The target is an ACT domain-containing protein from Alphaproteobacteria.

Target sequence: MTWPANDSGATRNWLFLVEMEDGADALLRALGPFPAQGARVARMAMEVSGDIARLEVEANGLDEERAAYLRTRLQQLASVRSVAAGWR

Starting minibinder sequence: SNTYRFVLEGEEVLVFMRFLYYAMGEIPLKEELRKKIEEEILKMVKDKDVRRLIIKSLEKAAKKFPENAEYYNELIKRVKEVEQ

The predicted pose of the binder on its target:
Amino acid sequence: MTWPANDSGATRNWLFLVEMEDGADALLRALGPFPAQGARVARMAMEVSGDIARLEVEANGLDEERAAYLRTRLQQLASVRSVAAGWR
Amino acid sequence: SNTYRFVLEGEEVLVFMRFLYYAMGEIPLKEELRKKIEEEILKMVKDKDVRRLIIKSLEKAAKKFPENAEYYNELIKRVKEVEQ
Repeated sequence: MTWPANDSGATRNWLFLVEMEDGADALLRALGPFPAQGARVARMAMEVSGDIARLEVEANGLDEERAAYLRTRLQQLASVRSVAAGWR
Repeated sequence: SNTYRFVLEGEEVLVFMRFLYYAMGEIPLKEELRKKIEEEILKMVKDKDVRRLIIKSLEKAAKKFPENAEYYNELIKRVKEVEQ
């Protein structure tokens, strides 16, 4: 039996936690990159308190490279304050 | 406080995203698809938290895109008529 190599190309189920401005514009900008990277969004949850929205996105179909790119692109949005990403 | 929360799963997420892209002028929709998406949105707004968010979003869209305000206000009326 060969020992499995670290395979950063394997797809996983990802959870993204996005803190952003409240609003339809901010939400559109945060969600759009997921299908652009081939991700399937299985679940989203959004909680708004004051001027801050906390968006949780559960996505599949992403390997580690594309998930890291997605996190970086989300972080670059003017409406986004922070992004954390991890697989389950 | 003035907080709200909603959760969408499966195909609800796709419908919601397509509706937002259309309503905010990001993509065009043929009338047949638009009507189908509106029907699915009206099912989703049976949840009171989803309904509140959709109404608030449409109200903001009507202000941002006044040339479409009649459409957004008509849709708000339809959303408000949905019973839980």

Every structure and every effect on binding described here is computed, not measured.

## Mutant 1: F6M and L8E

Judged against the starting design, the mutant with F6M and L8E has a far looser predicted hold on the target. In the binder's first strand, F6 and L8 form backbone hydrogen bonds with target M46 and M44, respectively, and pack against these methionines. The mutant cannot be placed reliably on the target. Burying a charged glutamate is a plausible cause, but the two swaps are not tested apart.

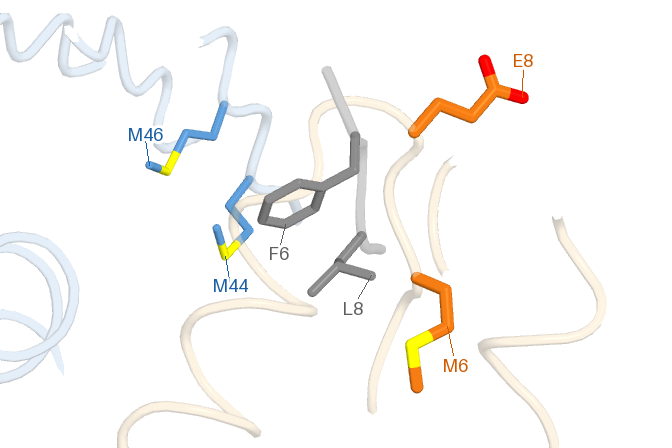
F6M and L8E are overlaid on the earlier pose, with old side chains gray, new ones orange and target M44 and M46 blue. Here and below, any dashes link polar atoms that lie close in one sampled model; the text follows the consensus of the predictions, so the two can differ.

## Mutant 2: V7W

Adding V7W should leave predicted binding about the same. Binder V7 lies against target R43 and A45; tryptophan keeps only the A45 contact, and binder E9 loses its salt bridge to R43. The extra bulk seems to buy nothing, so valine stays.

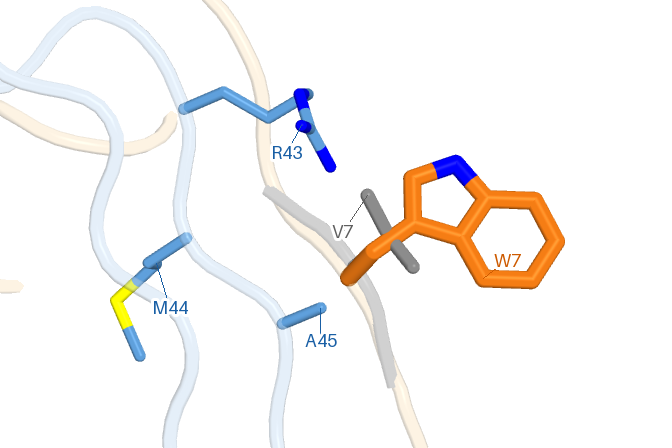
V7W is shown with target R43, M44 and A45.

## Mutant 3: E9N

When E9N is modeled, the complex is stabilized. Binder E9, at the end of the first strand, forms a salt bridge with target R43, whereas asparagine only grazes target A42 and R43. Packing also shifts along the binder's first helix, where M17 gains target L28 and L20 trades target L27 for A24. These contacts do not clearly explain the gain, but the salt bridge appears dispensable. This becomes the best design so far.

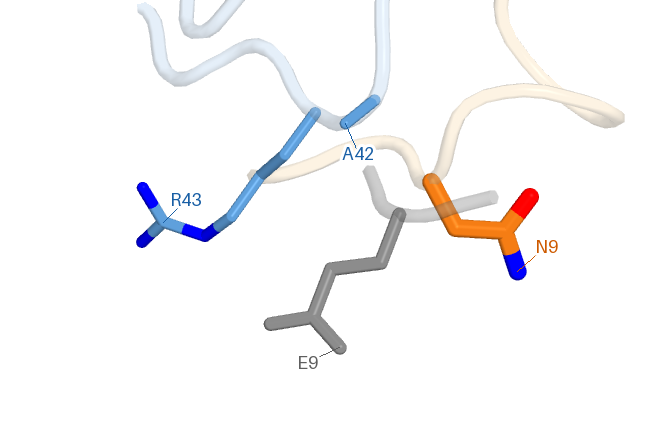
E9N is shown with target A42 and R43.

## Mutant 4: L8I and M24S

L8I and M24S, applied together, yield a far looser predicted binder, and both are dropped. Isoleucine keeps leucine's backbone hydrogen bond and packing with target M44. In the binder's first helix, M24 rests on target D25, while serine only brushes target L28. Either the altered branching or the lost bulk could be responsible.

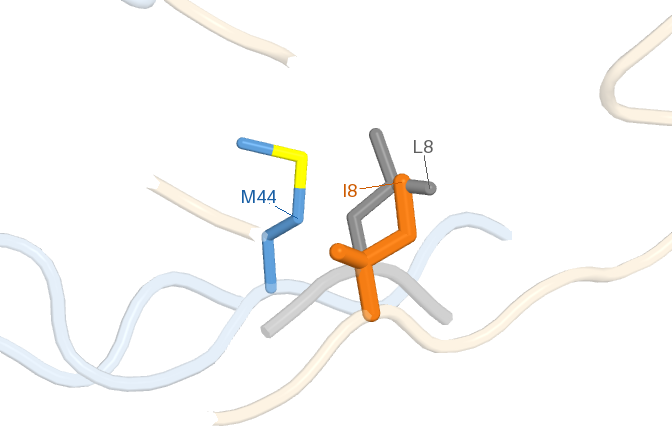
L8I is shown with target M44.

## Mutant 5: T3H and K60E

T3H and K60E render the binder more potent in predicted binding, and both are carried forward. In the first strand, T3 hardly reaches the target, while histidine packs against target S49. In the third helix, K60 forms a salt bridge with target D25; glutamate instead rests on target G23 and A24 and hydrogen-bonds to the backbone of A24 and D25.

Exposed backbone NH groups at the start of a helix suit a carboxylate, which may explain why an acid fits beside the acidic D25. Neither swap can be credited alone, however.

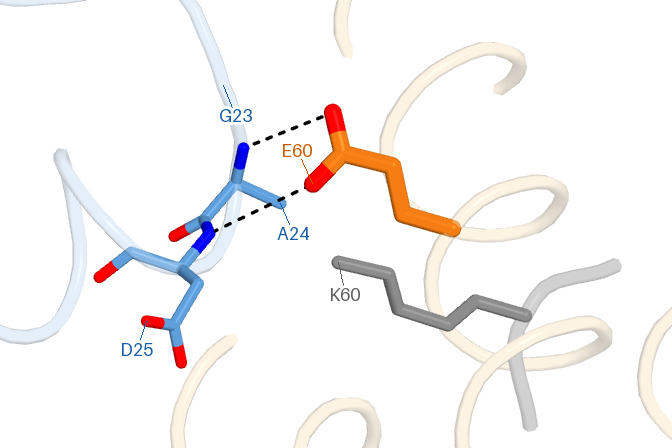
K60E is shown with target G23, A24 and D25.

## Mutant 6: K64H

Basically, K64H pushes predicted binding downward. Binder K64, in the third helix, forms a salt bridge with target D25, although it also lies near the like-charged target R29. Histidine makes no lasting contact. The attraction apparently outweighs the repulsion, and lysine stays.

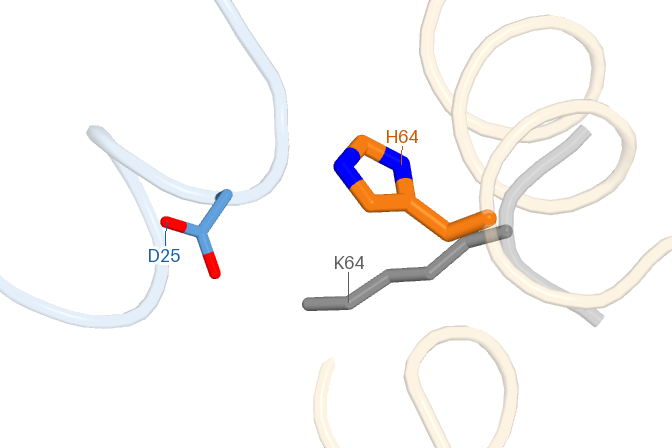
K64H is shown with target D25.

## Mutant 7: F6Y

Judged against the best design so far, the F6Y mutant's predicted hold is neither firmer nor looser. Tyrosine preserves the backbone hydrogen bond and packing with target M46, but not the contact with target M44. Either aromatic ring seems adequate in this strand, and F6 is retained.

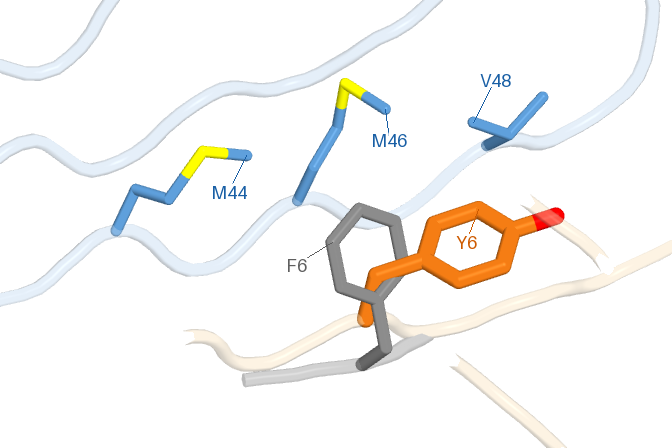
F6Y is shown with target M44, M46 and V48.

## Mutant 8: M17I and L20D

Adding M17I and L20D is expected to make binding far weaker, and neither is kept. From the binder's first helix, M17 reaches target L31, P35 and V41, while L20 meets target L27 and L28. The mutant has no dependable bound structure. Aspartate probably pays heavily for shedding water against those leucines, though the shorter, branched isoleucine may contribute too.

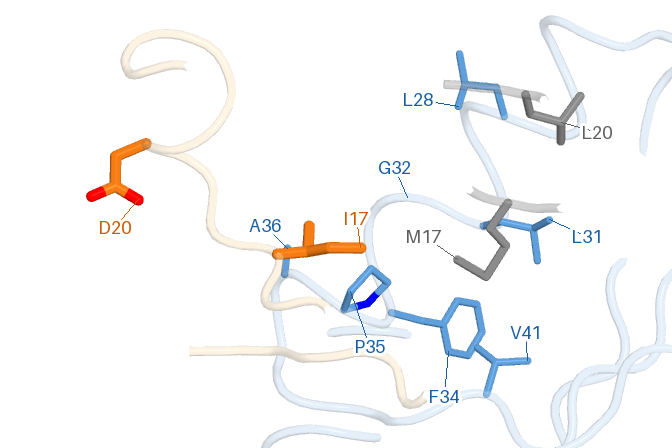
M17I and L20D are overlaid on the earlier pose, with target residues including L28, L31, P35 and V41.

## Mutant 9: F16K and L53V

When F16K and L53V are modeled, the complex is greatly destabilized, so both are set aside. Binder F16, in the first helix, covers target L27, L31 and M44, and binder L53, in the third, meets target L27 and M46. Where the mutant would sit is uncertain. One swap brings charge into this hydrophobic patch and the other removes bulk, and either could disrupt it.

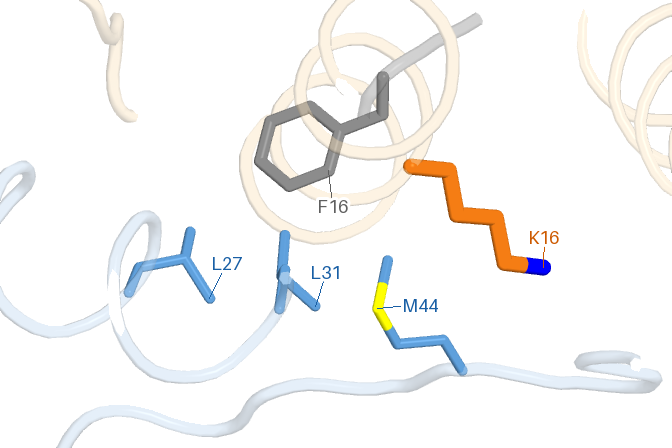
F16K is shown with target L27, L31 and M44.

## Mutant 10: L8Y

L8Y yields a far looser binder in the prediction and is discarded. Like leucine, tyrosine pairs its backbone with target M44 and packs against it, so the local contacts do not explain the drop. Elsewhere, binder H3, Y21 and E26 lose packing contacts, suggesting that the larger ring disturbs how the binder sits.

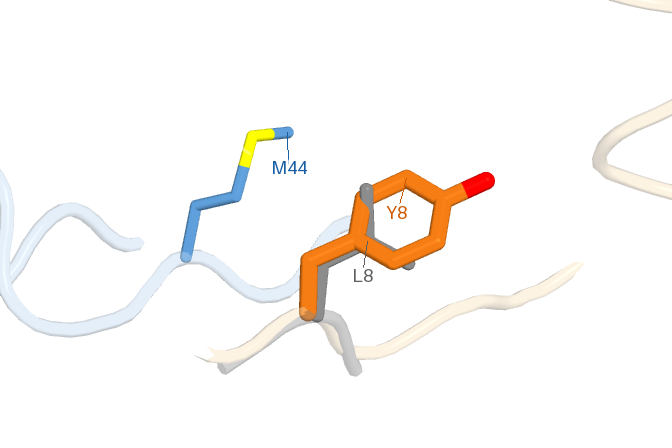
L8Y is shown with target M44.

## Mutant 11: L8A

L8A renders the binder much less potent in predicted binding. Alanine keeps the backbone hydrogen bond with target M44 but no longer packs against it, and binder R5, F6 and V7 each lose a contact along the strand. With both smaller and larger residues faring poorly, this site seems to need a close fit. Leucine stays.

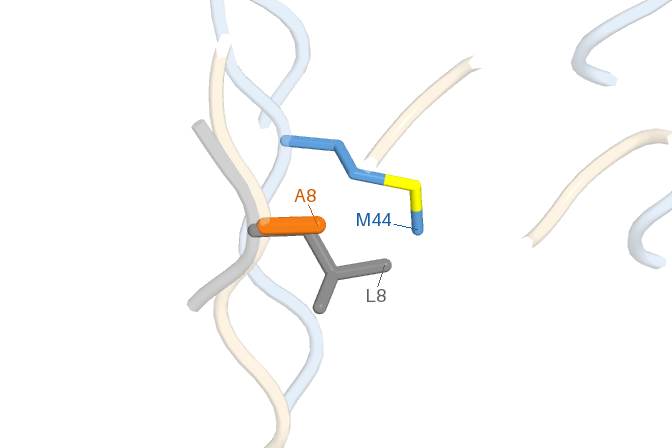
L8A is shown with target M44.

## Mutant 12: L53F

L53F pushes predicted binding upward and joins the best design so far. Phenylalanine keeps leucine's contacts with target L27 and M46 and also reaches target G23. The larger nonpolar side chain probably fills more of the space between the binder's third helix and the target.

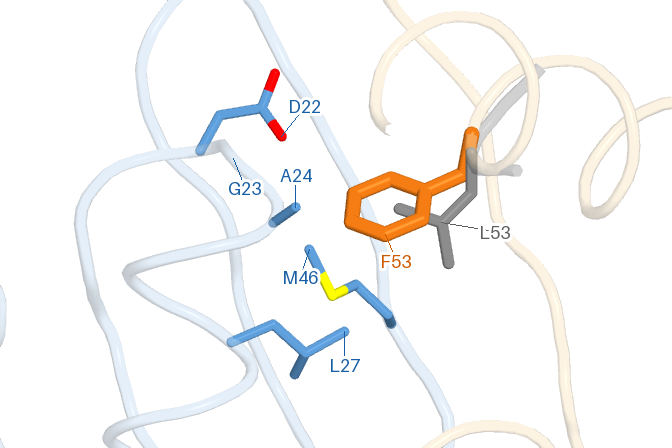
L53F is shown with target D22, G23, A24, L27 and M46.

## Mutant 13: H3V

Against the best design so far, the H3V mutant's predicted hold is essentially unchanged. Binder H3 now packs against target E47 and hydrogen-bonds to it. Valine gives up that bond but touches both target E47 and S49. This end of the strand appears tolerant, and histidine remains.

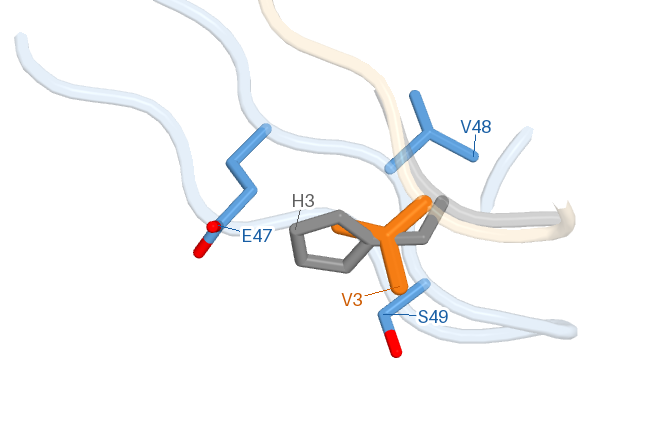
H3V is shown with target E47, V48 and S49.

## Mutant 14: Y21G

Adding Y21G is expected to make binding tighter, and the swap is carried forward. Binder Y21, in the first helix, leans on target L28, which glycine scarcely reaches. Binder H3 regains target S49, while binder L20 loses target L27. The contacts offer no clear explanation, and glycine usually destabilizes a helix. Removing the ring may let the surfaces settle together differently.

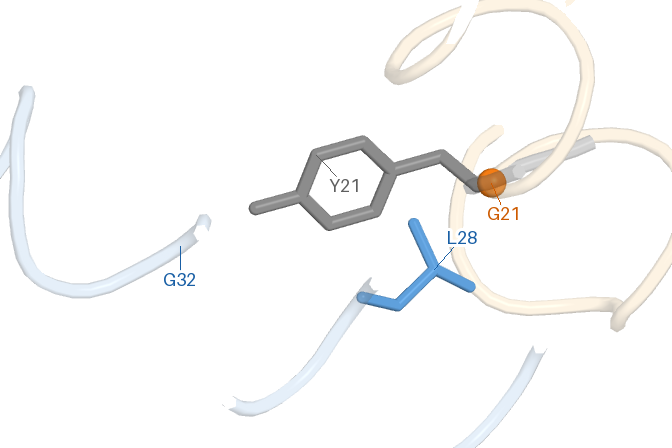
Y21G is shown with target L28 and G32.

## Mutant 15: F53E

When F53E is modeled, the complex is strongly destabilized. Binder F53 covers target G23, L27 and M46, whereas glutamate leaves these and touches target A24. A charged side chain seems unable to replace the ring on this nonpolar surface, so phenylalanine stays.

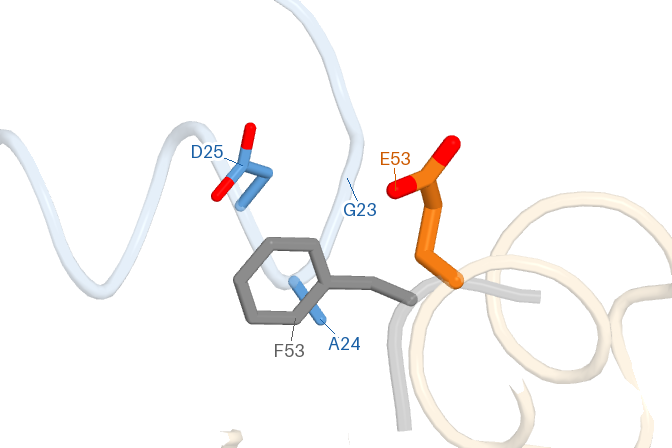
F53E is shown with target G23, A24 and D25, with the old binder overlaid on the new pose.

## Mutant 16: V7T

V7T yields a binder predicted to be about equivalent to the best design so far. Threonine has nearly valine's shape and keeps its contacts with target R43 and A45. Together with V7W, this suggests that the position is fairly indifferent to size and polarity. Valine is retained.

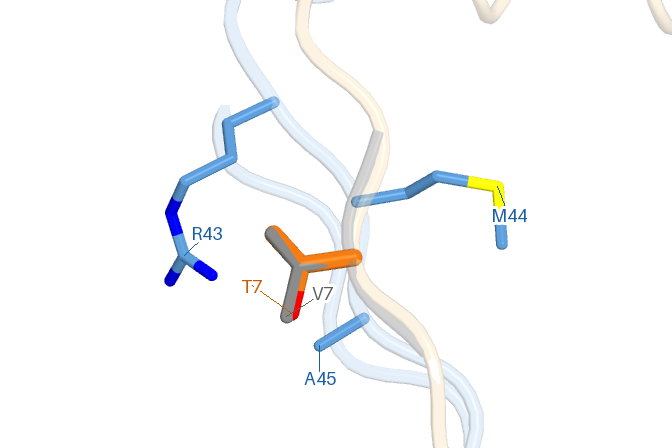
V7T is shown with target R43, M44 and A45.

## The final design

The best design overall is mutant 14, which carries T3H, E9N, Y21G, L53F and K60E. It is predicted to bind far better than the start, and its interface is modeled with confidence.

Final sequence: SNHYRFVLNGEEVLVFMRFLGYAMGEIPLKEELRKKIEEEILKMVKDKDVRRFIIKSLEEAAKKFPENAEYYNELIKRVKEVEQ

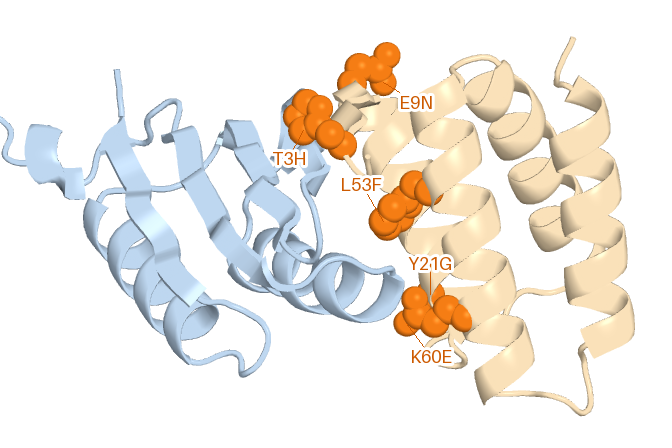
The final complex is shown with the target pale blue, the binder pale orange and side chains that differ from the start as orange spheres.

## What this target wants

The predictions favor a binder strand whose Y4, F6 and L8 pair through the backbone with target V48, M46 and M44. Leucine is preferred at binder position 8, and either phenylalanine or tyrosine serves at 6. Positions 3 and 7 are permissive, and asparagine does better than glutamate at 9.

They also favor nonpolar cover for target L27, L28, L31 and M46, supplied by binder F16, M17, L20 and F53, although the first three are changed only in double mutants. At binder position 53, phenylalanine outperforms leucine, while at 21 glycine outperforms tyrosine. Near the start of the target helix, the favored design has binder E60 hydrogen-bonded to the backbone of target A24, and keeps lysine at binder position 64.

The changes to avoid, on these predictions, are putting charge against the hydrophobic patch and making binder L8 much smaller or larger.